The binder covers a patch where two loops of the target meet the helices beside them, a surface that mixes aromatic rings, charged side chains and exposed backbone. The target is a DUF7673 domain-containing protein from Pseudomonadota, and the sequence shown may be one domain of it.

Target sequence: MNESTRTDQVASLEKLLRIATQSDTGQARVIATVLASCYNGYRFKVDLTDLRLLDTDLLEHVINVLRLDHSPVQEVHRYFKNGGQIWEQMIKDWGLEKPRRARD

The starting binder is a minibinder of 69 residues.

Starting design: QSPQEIADEFYEAVMESGPAGMREAFEEFERMMEEAEEDDDDEDYEEREYFYRRGLRFMRYQYRRYLAQ

Backbone model:
Amino acid sequence: MNESTRTDQVASLEKLLRIATQSDTGQARVIATVLASCYNGYRFKVDLTDLRLLDTDLLEHVINVLRLDHSPVQEVHRYFKNGGQIWEQMIKDWGLEKPRRARD
Amino acid sequence: QSPQEIADEFYEAVMESGPAGMREAFEEFERMMEEAEEDDDDEDYEEREYFYRRGLRFMRYQYRRYLAQ
Repeated sequence: MNESTRTDQVASLEKLLRIATQSDTGQARVIATVLASCYNGYRFKVDLTDLRLLDTDLLEHVINVLRLDHSPVQEVHRYFKNGGQIWEQMIKDWGLEKPRRARD
Repeated sequence: QSPQEIADEFYEAVMESGPAGMREAFEEFERMMEEAEEDDDDEDYEEREYFYRRGLRFMRYQYRRYLAQ
């Protein structure tokens, strides 16, 4: 069985980013947490059991993004103009950042 | 410059350098991370270490790809 191409994997990333930034669903929130973790694994952790909430087609897109980022030619946010700003806005809109301690 | 922005510059340098330039790109990355660590902003230290190790994994992957060609 053939693996997805890099072009297909980037298309999945683009679709998931669109869902994460333009939808207000529980599945969109899960997708946002995955994309945030690919972007910065120190700040953002993902509970893999949350993937059970995804429809099968969305899960396949997540898997494609993981394949893309397994063999990276660049960071996920660099596929998009102003990607860093897009990711940070997504993170803010979903409230994904953990509260920092006062000593921070 | 955030640890992530430093790492982004490193990834570009590695991808543009090929095998002959990878060592120089990594040495520059180390200098940038050391200079950032020497700032008084301890709040970023753990994130800098995370991106340093993420950059090492990235460089090893790119180098293995060159060897496989």

One target loop runs from Asn40 to Arg43, just after Cys38 and Tyr39 at a helix end. The other runs from Ser71 to Glu75 and leads into His77 and Arg78. Arg6 and Arg100 lie at the site too.

The binder's contacts come from its helices 1 and 3. On helix 1, Gln4 hydrogen-bonds to the backbone of target Tyr39, Asp8 to His77 and Tyr11 to Glu75, while Glu12 forms a salt bridge with Arg78. On helix 3, Glu46, Glu47, Tyr50 and Phe51 cover the first loop. Arg54 reaches the backbone of Cys38 and Tyr39 and pairs with Glu75, and Phe58, Tyr61 and Gln62 meet Ser71 and Pro72.

Nothing here was tested at the bench: structures and outcomes alike are a model's predictions. Each trial is compared with the template, the best design so far.

### Trial 1: positions 43 and 50

The first trial makes p.Glu43Tyr + p.Tyr50Ile, both on helix 3. The variant ranks far lower, and the starting design remains the template. In the template, Glu43 only grazes target Arg100, whereas Tyr50 lies against Gly41 and Tyr42 and hydrogen-bonds to the backbone of Gly41. With both swaps in place, the model no longer settles on a reliable placement of the binder. Isoleucine has no polar group to replace tyrosine's hydrogen bond, which may contribute, but the trial cannot separate the two swaps.

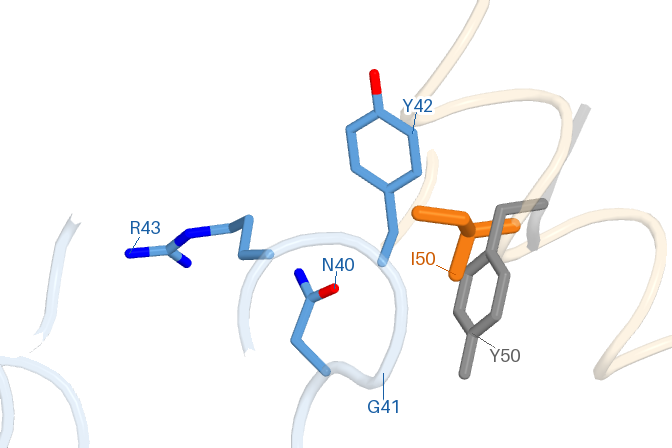
Close-up of p.Tyr50Ile, laid onto the earlier design's pose, with the old side chain gray, the new one orange and target residues Asn40, Gly41, Tyr42 and Arg43 blue. Each close-up shows one of several predicted models, with close polar atoms joined by dashes; some don't hold up in repeat predictions, and the text doesn't count them.

### Trial 2: positions 15 and 51

Here p.Met15Ala on helix 1 is paired with p.Phe51Leu on helix 3. The modelled interface improves by a large margin, and the pair becomes the new template. Met15 touches target Val73 only lightly, and Ala15 has an equally light contact with Arg78. Phe51 rests on Asn40, which Leu51 scarcely reaches. Elsewhere, Glu47 gains contact with Arg43, Phe58 with Gln74 and Arg65 with Val73, while Gln4, Tyr11 and Glu12 lose polar contacts. This mixed exchange does not clearly explain so large a gain, nor show which swap matters more.

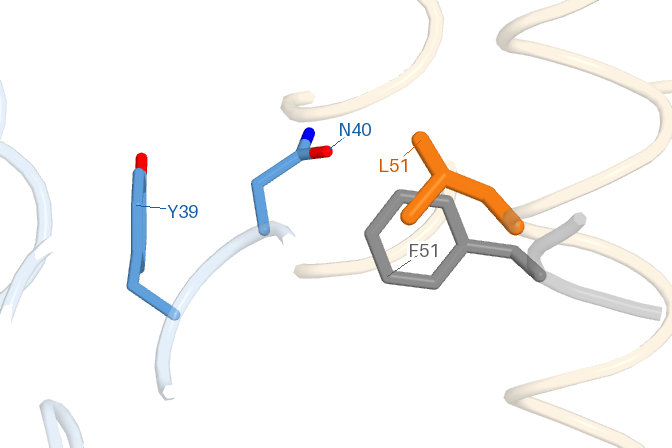
Close-up of p.Phe51Leu near target residues Tyr39 and Asn40.

### Trial 3: positions 11 and 51

The next pair is p.Tyr11Met on helix 1 and p.Leu51Phe on helix 3, the latter restoring the starting residue. Predicted affinity increases, and the template now carries Met11, Ala15 and Phe51. Met11 still lies against target Glu75, as Tyr11 did. Phe51 regains its place on Asn40, and Gln4 recovers its hydrogen bond to the backbone of Tyr39 and also settles on Asn40. Against that, Asp8 now sits near the like-charged Glu75, and Glu47 leaves Arg43. Phenylalanine's larger surface probably helps to cover Asn40, though the gain belongs to the pair.

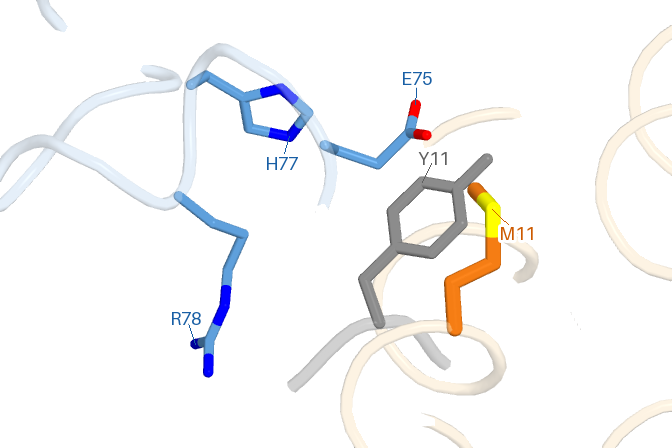
Close-up of p.Tyr11Met near target residues Glu75, His77 and Arg78.

### Trial 4: position 62

A single swap follows on helix 3, p.Gln62Phe. It brings a large predicted loss, so Gln62 stays. Gln62 hydrogen-bonds to the backbone of target Pro72. Phe62 finds no steady partner on the target, and nearby Phe58 loses its contact with Gln74. A likely reason is that a bulky, nonpolar ring is poorly suited to a spot where it has nothing to cover.

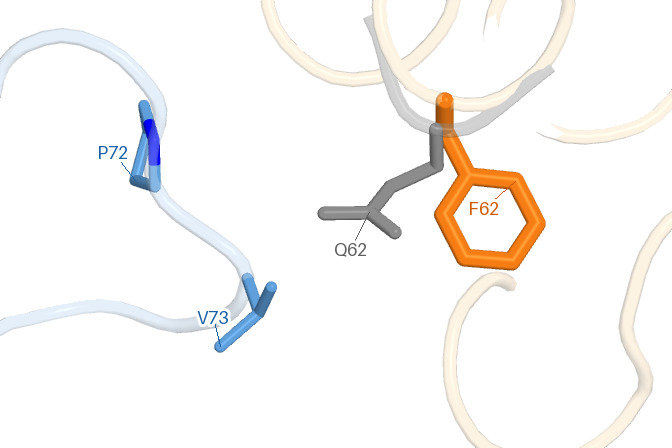
Close-up of p.Gln62Phe near target residues Pro72 and Val73.

### Trial 5: position 31

This trial reverses a charge on helix 2 with p.Arg31Glu. The variant ranks about level with the template, which is kept. Neither Arg31 nor Glu31 has a steady contact with the target, and no other contact is seen to change. Distance from the interface probably accounts for the small effect.

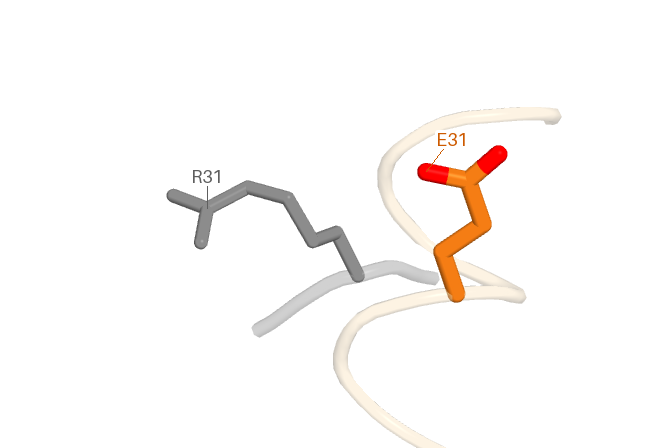
Close-up of p.Arg31Glu, with no target residue close enough to be drawn.

### Trial 6: position 65

On helix 3, p.Arg65Ala removes a long, charged side chain. The modelled interface deteriorates sharply, and Arg65 is retained. On paper the swap might look harmless, since Arg65 sits near target Arg6, which carries the same charge. Ala65 has no steady contact, and Phe58 loses its hold on Gln74. These changes alone do not explain the size of the loss.

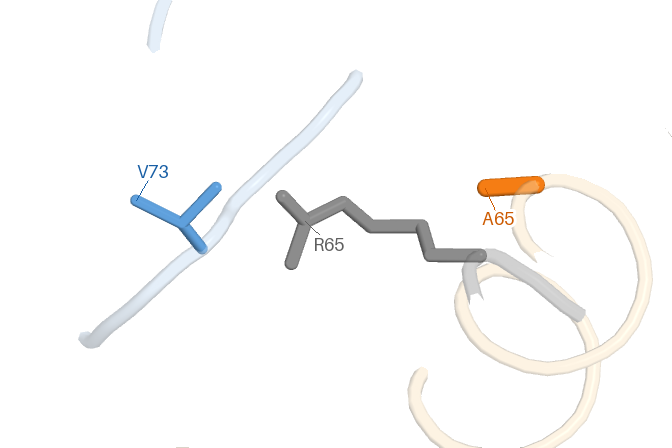
Close-up of p.Arg65Ala near target residue Val73.

### Trial 7: positions 4 and 65

Two aromatic residues come in together, p.Gln4Tyr on helix 1 and p.Arg65Trp on helix 3. The pair ranks far lower, and neither swap is carried forward. Gln4 contacts target Tyr39 and Asn40, with hydrogen bonds to the backbone of the first and to the second. Tyr4 still lies on Tyr39 but hydrogen-bonds to His77 instead. Trp65 has no steady contact, and a new salt bridge between Asp8 and Arg78 does not rescue the design. Losing glutamine's polar contacts with the first loop may hurt, but the share due to each swap is unknown.

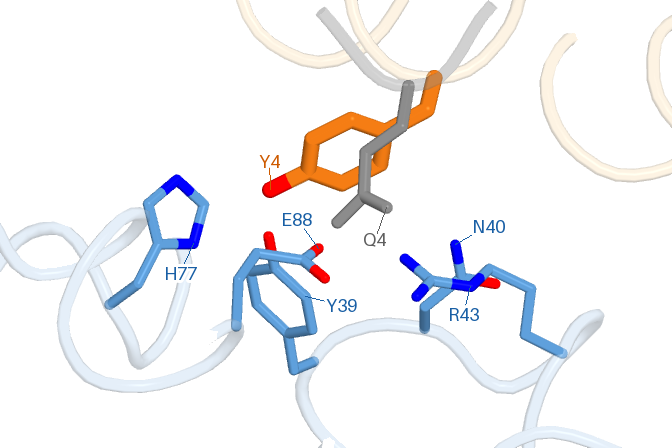
Close-up of p.Gln4Tyr near target residues Tyr39, Asn40, Arg43, His77 and Glu88.

### Trial 8: positions 12 and 50

This time p.Glu12Thr on helix 1 joins p.Tyr50Lys on helix 3. Predicted affinity decreases steeply, and the template is unchanged. Glu12 makes a salt bridge with target Arg78, and Tyr50 covers Gly41 and Tyr42 while bonding to the Gly41 backbone. The model gives the variant no dependable pose. Threonine carries no charge to pair with Arg78, and lysine lacks an aromatic ring to lay on the loop. Either could contribute.

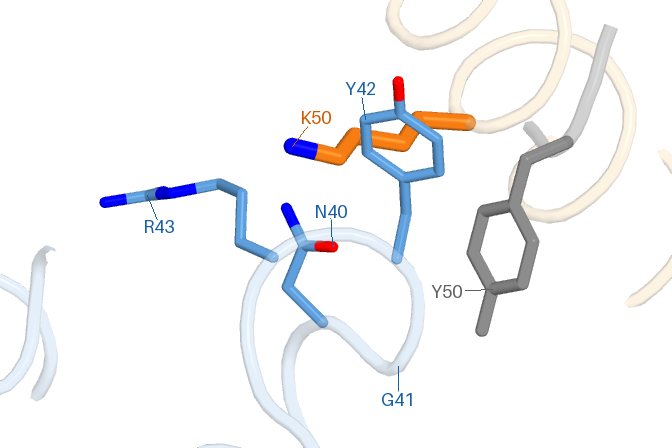
Close-up of p.Tyr50Lys, laid onto the earlier design's pose, near target residues Asn40, Gly41, Tyr42 and Arg43.

### Trial 9: positions 8 and 62

The swaps are p.Asp8Thr on helix 1 and p.Gln62Glu on helix 3. Together they leave the ranking about where it was, and the template stands. Asp8 hydrogen-bonds to target His77 but lies near the like-charged Glu75; Thr8 gives up both and rests on Glu75 and Arg78. Glu62 loses the hydrogen bond to the Pro72 backbone and only brushes Pro72 and Val73. Relief from the charge clash at position 8 may offset some lost contacts, though the pair hides any individual effect.

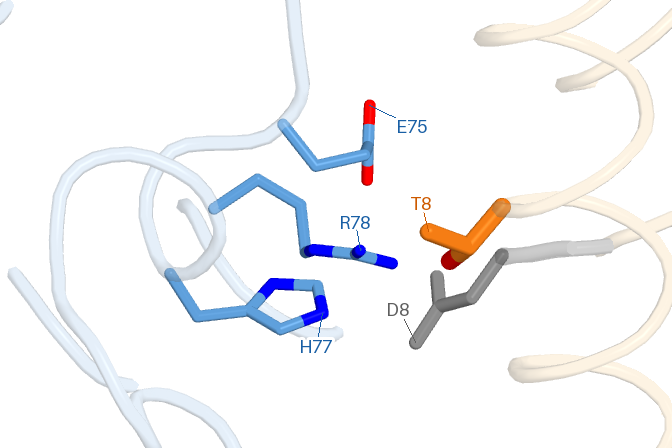
Close-up of p.Asp8Thr near target residues Glu75, His77 and Arg78.

### Trial 10: positions 50 and 61

Both swaps fall on helix 3: p.Tyr50Lys + p.Tyr61Ile. The result is a large predicted loss, and both tyrosines remain. Tyr50 holds the Gly41 and Tyr42 stretch, while Tyr61 lies on target Ser71 and Pro72. No trustworthy pose emerges for the variant. Two aromatic rings disappear at once, one from each loop, which plausibly weakens both ends of the contact, but the trial cannot weigh them separately.

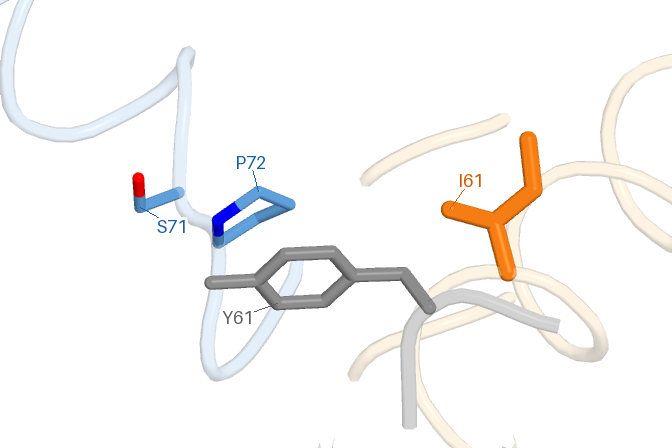
Close-up of p.Tyr61Ile, laid onto the earlier design's pose, near target residues Ser71 and Pro72.

### Trial 11: positions 11 and 28

Tyrosine returns to helix 1 in p.Met11Tyr, alongside p.Glu28Arg on helix 2. The variant ranks far lower, so Met11 and Glu28 stay. Tyr11 actually touches more of the target than Met11 does, spreading over Pro72, Val73, Gln74 and Glu75 and hydrogen-bonding to Glu75. Yet Phe58 loses Val73 and Gln4 loses its packing on Asn40. Position 28 has no steady contact either way. The bulkier ring may crowd out neighbors, but the contacts leave the size of the loss unexplained.

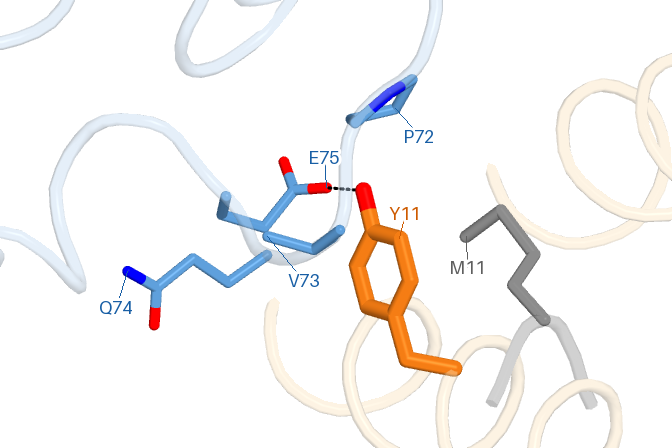
Close-up of p.Met11Tyr, with the old binder laid onto the new pose, near target residues Pro72, Val73, Gln74 and Glu75.

### Trial 12: position 4

Only helix 1 changes, through p.Gln4Ser. The modelled interface deteriorates badly, and Gln4 is kept. Gln4 packs against target Tyr39 and Asn40 and hydrogen-bonds to both, at the backbone in the case of Tyr39. Ser4 merely grazes Asn40. Serine is polar but much shorter, so it probably cannot span the same gap.

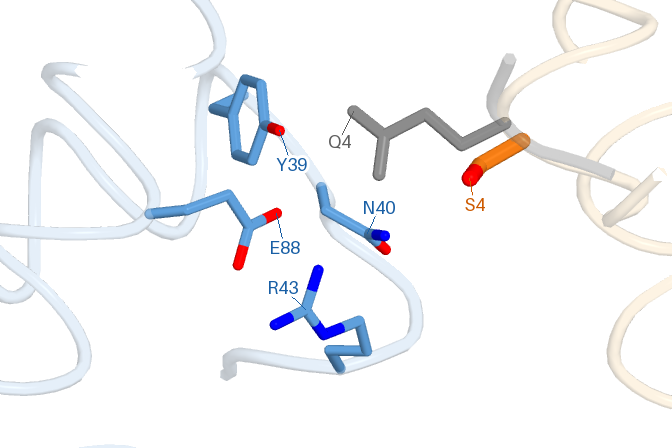
Close-up of p.Gln4Ser near target residues Tyr39, Asn40, Arg43 and Glu88.

### Trial 13: position 58

On helix 3, p.Phe58Val trades an aromatic ring for a small branched side chain. Predicted affinity falls a long way, and Phe58 stays in the template. Phe58 covers target Pro72, Val73 and Gln74, whereas Val58 has no steady contact with any of them. Met11 picks up Gln74, which does not make up the difference. Valine is probably too small to fill the space.

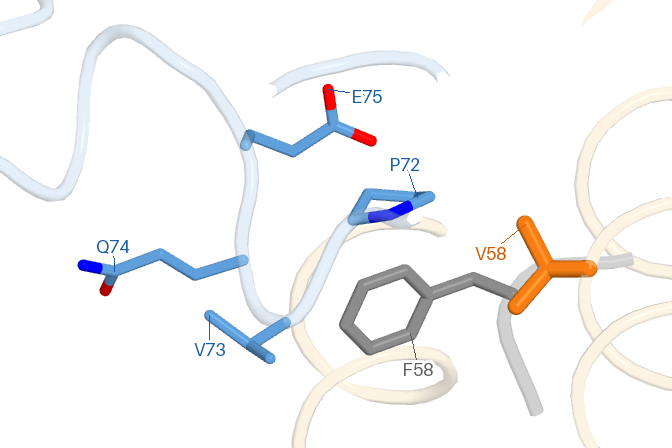
Close-up of p.Phe58Val near target residues Pro72, Val73, Gln74 and Glu75.

### Trial 14: position 61

Helix 3 is changed once more, by p.Tyr61Leu alone. The variant ranks higher and becomes the new template. Tyr61 lies on target Ser71 and Pro72; Leu61 keeps only Pro72. Meanwhile Arg65 gains hydrogen bonds to the Ser71 side chain and to the backbone of Ser71 and Pro72, and Gln62 gives up its own bond to the Pro72 backbone. The smaller, nonpolar leucine still suits proline and may leave Arg65 more room.

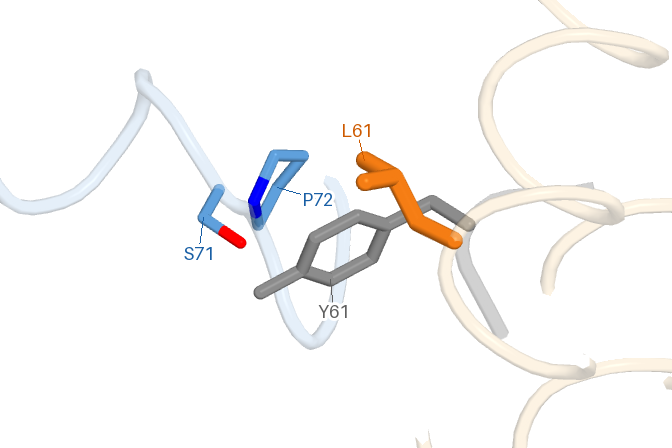
Close-up of p.Tyr61Leu near target residues Ser71 and Pro72.

### Trial 15: position 58

This trial enlarges the ring on helix 3 with p.Phe58Trp. It yields a plain predicted loss, and Phe58 is retained. Where Phe58 packs firmly on target Pro72, Val73 and Gln74, Trp58 meets all three only lightly. Gln62 regains its hydrogen bond to the Pro72 backbone, without restoring the ranking. Tryptophan is probably too bulky to settle closely here.

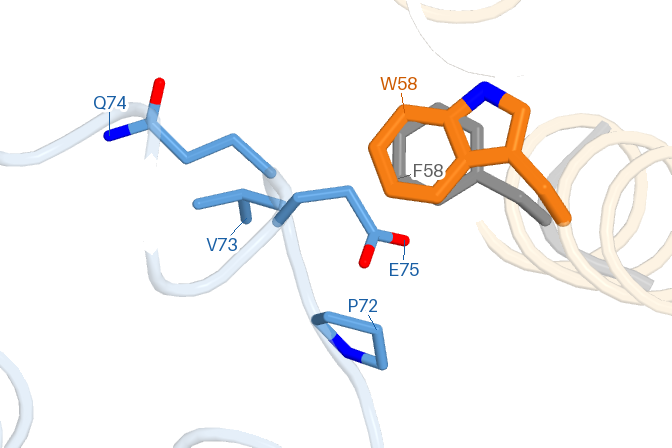
Close-up of p.Phe58Trp near target residues Pro72, Val73, Gln74 and Glu75.

### Trial 16: position 4

The swap p.Gln4Asn keeps the same amide group on helix 1 but shortens the side chain. The outcome is a steep drop in the ranking, and Gln4 remains. Its hydrogen bonds to target Asn40 and the Tyr39 backbone disappear, leaving Asn4 with light touches on both residues. Since the chemistry is otherwise so similar, length is the likely problem.

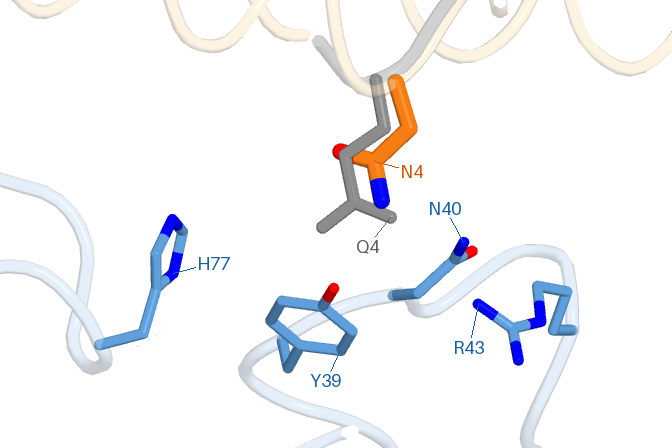
Close-up of p.Gln4Asn near target residues Tyr39, Asn40, Arg43 and His77.

### The best design

The template from trial 14 is the best overall. It differs from the start by p.Tyr11Met + p.Met15Ala + p.Tyr61Leu, ranks far higher, and has a confidently modelled interface.

Final design: QSPQEIADEFMEAVAESGPAGMREAFEEFERMMEEAEEDDDDEDYEEREYFYRRGLRFMRLQYRRYLAQ

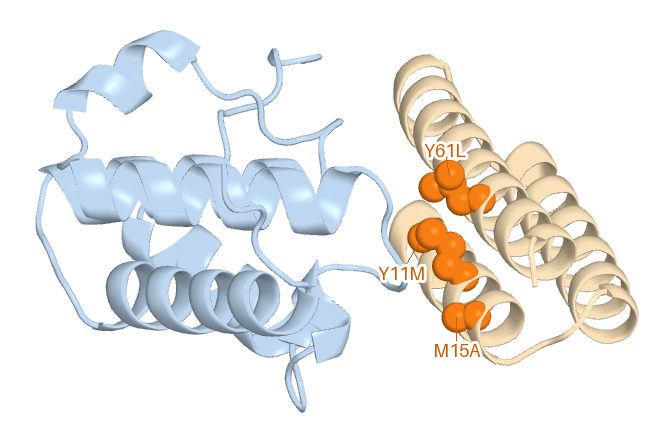
The whole final complex, with the target pale blue, the binder pale orange and the side chains that differ from the start shown as orange spheres.

### What this target wants from a binder

The predictions favor a binder that grips both loops. At position 4 they favor glutamine, long enough to hydrogen-bond with Asn40 and the Tyr39 backbone; serine and asparagine each fail alone, and tyrosine fares badly alongside another swap. At position 58, phenylalanine suits Pro72, Val73 and Gln74 better than the smaller valine or the larger tryptophan.

Leucine at 61 is favored over tyrosine. Arginine at 65 is worth keeping, as alanine alone costs a great deal, and in the final design it bonds with Ser71 and the Pro72 backbone. At position 62, a bulky nonpolar ring is best avoided; glutamate is tolerated when paired with threonine at 8.

Other lessons are less certain. Tyrosine at 50 looks important for Gly41 and Tyr42, but each replacement came with a second swap. Methionine at 11 and alanine at 15 also arrived in pairs, as did the loss of glutamate at 12, the partner of Arg78. Arg54, which bonds to the backbone of Cys38 and Tyr39 and pairs with Glu75, was never varied, so its importance is only suggested by its contacts. Changes on helix 2, away from the target, offer little: the one tried alone made almost no difference.

Above all, the predictions favor side chains of the right size and polarity over simply having more contacts.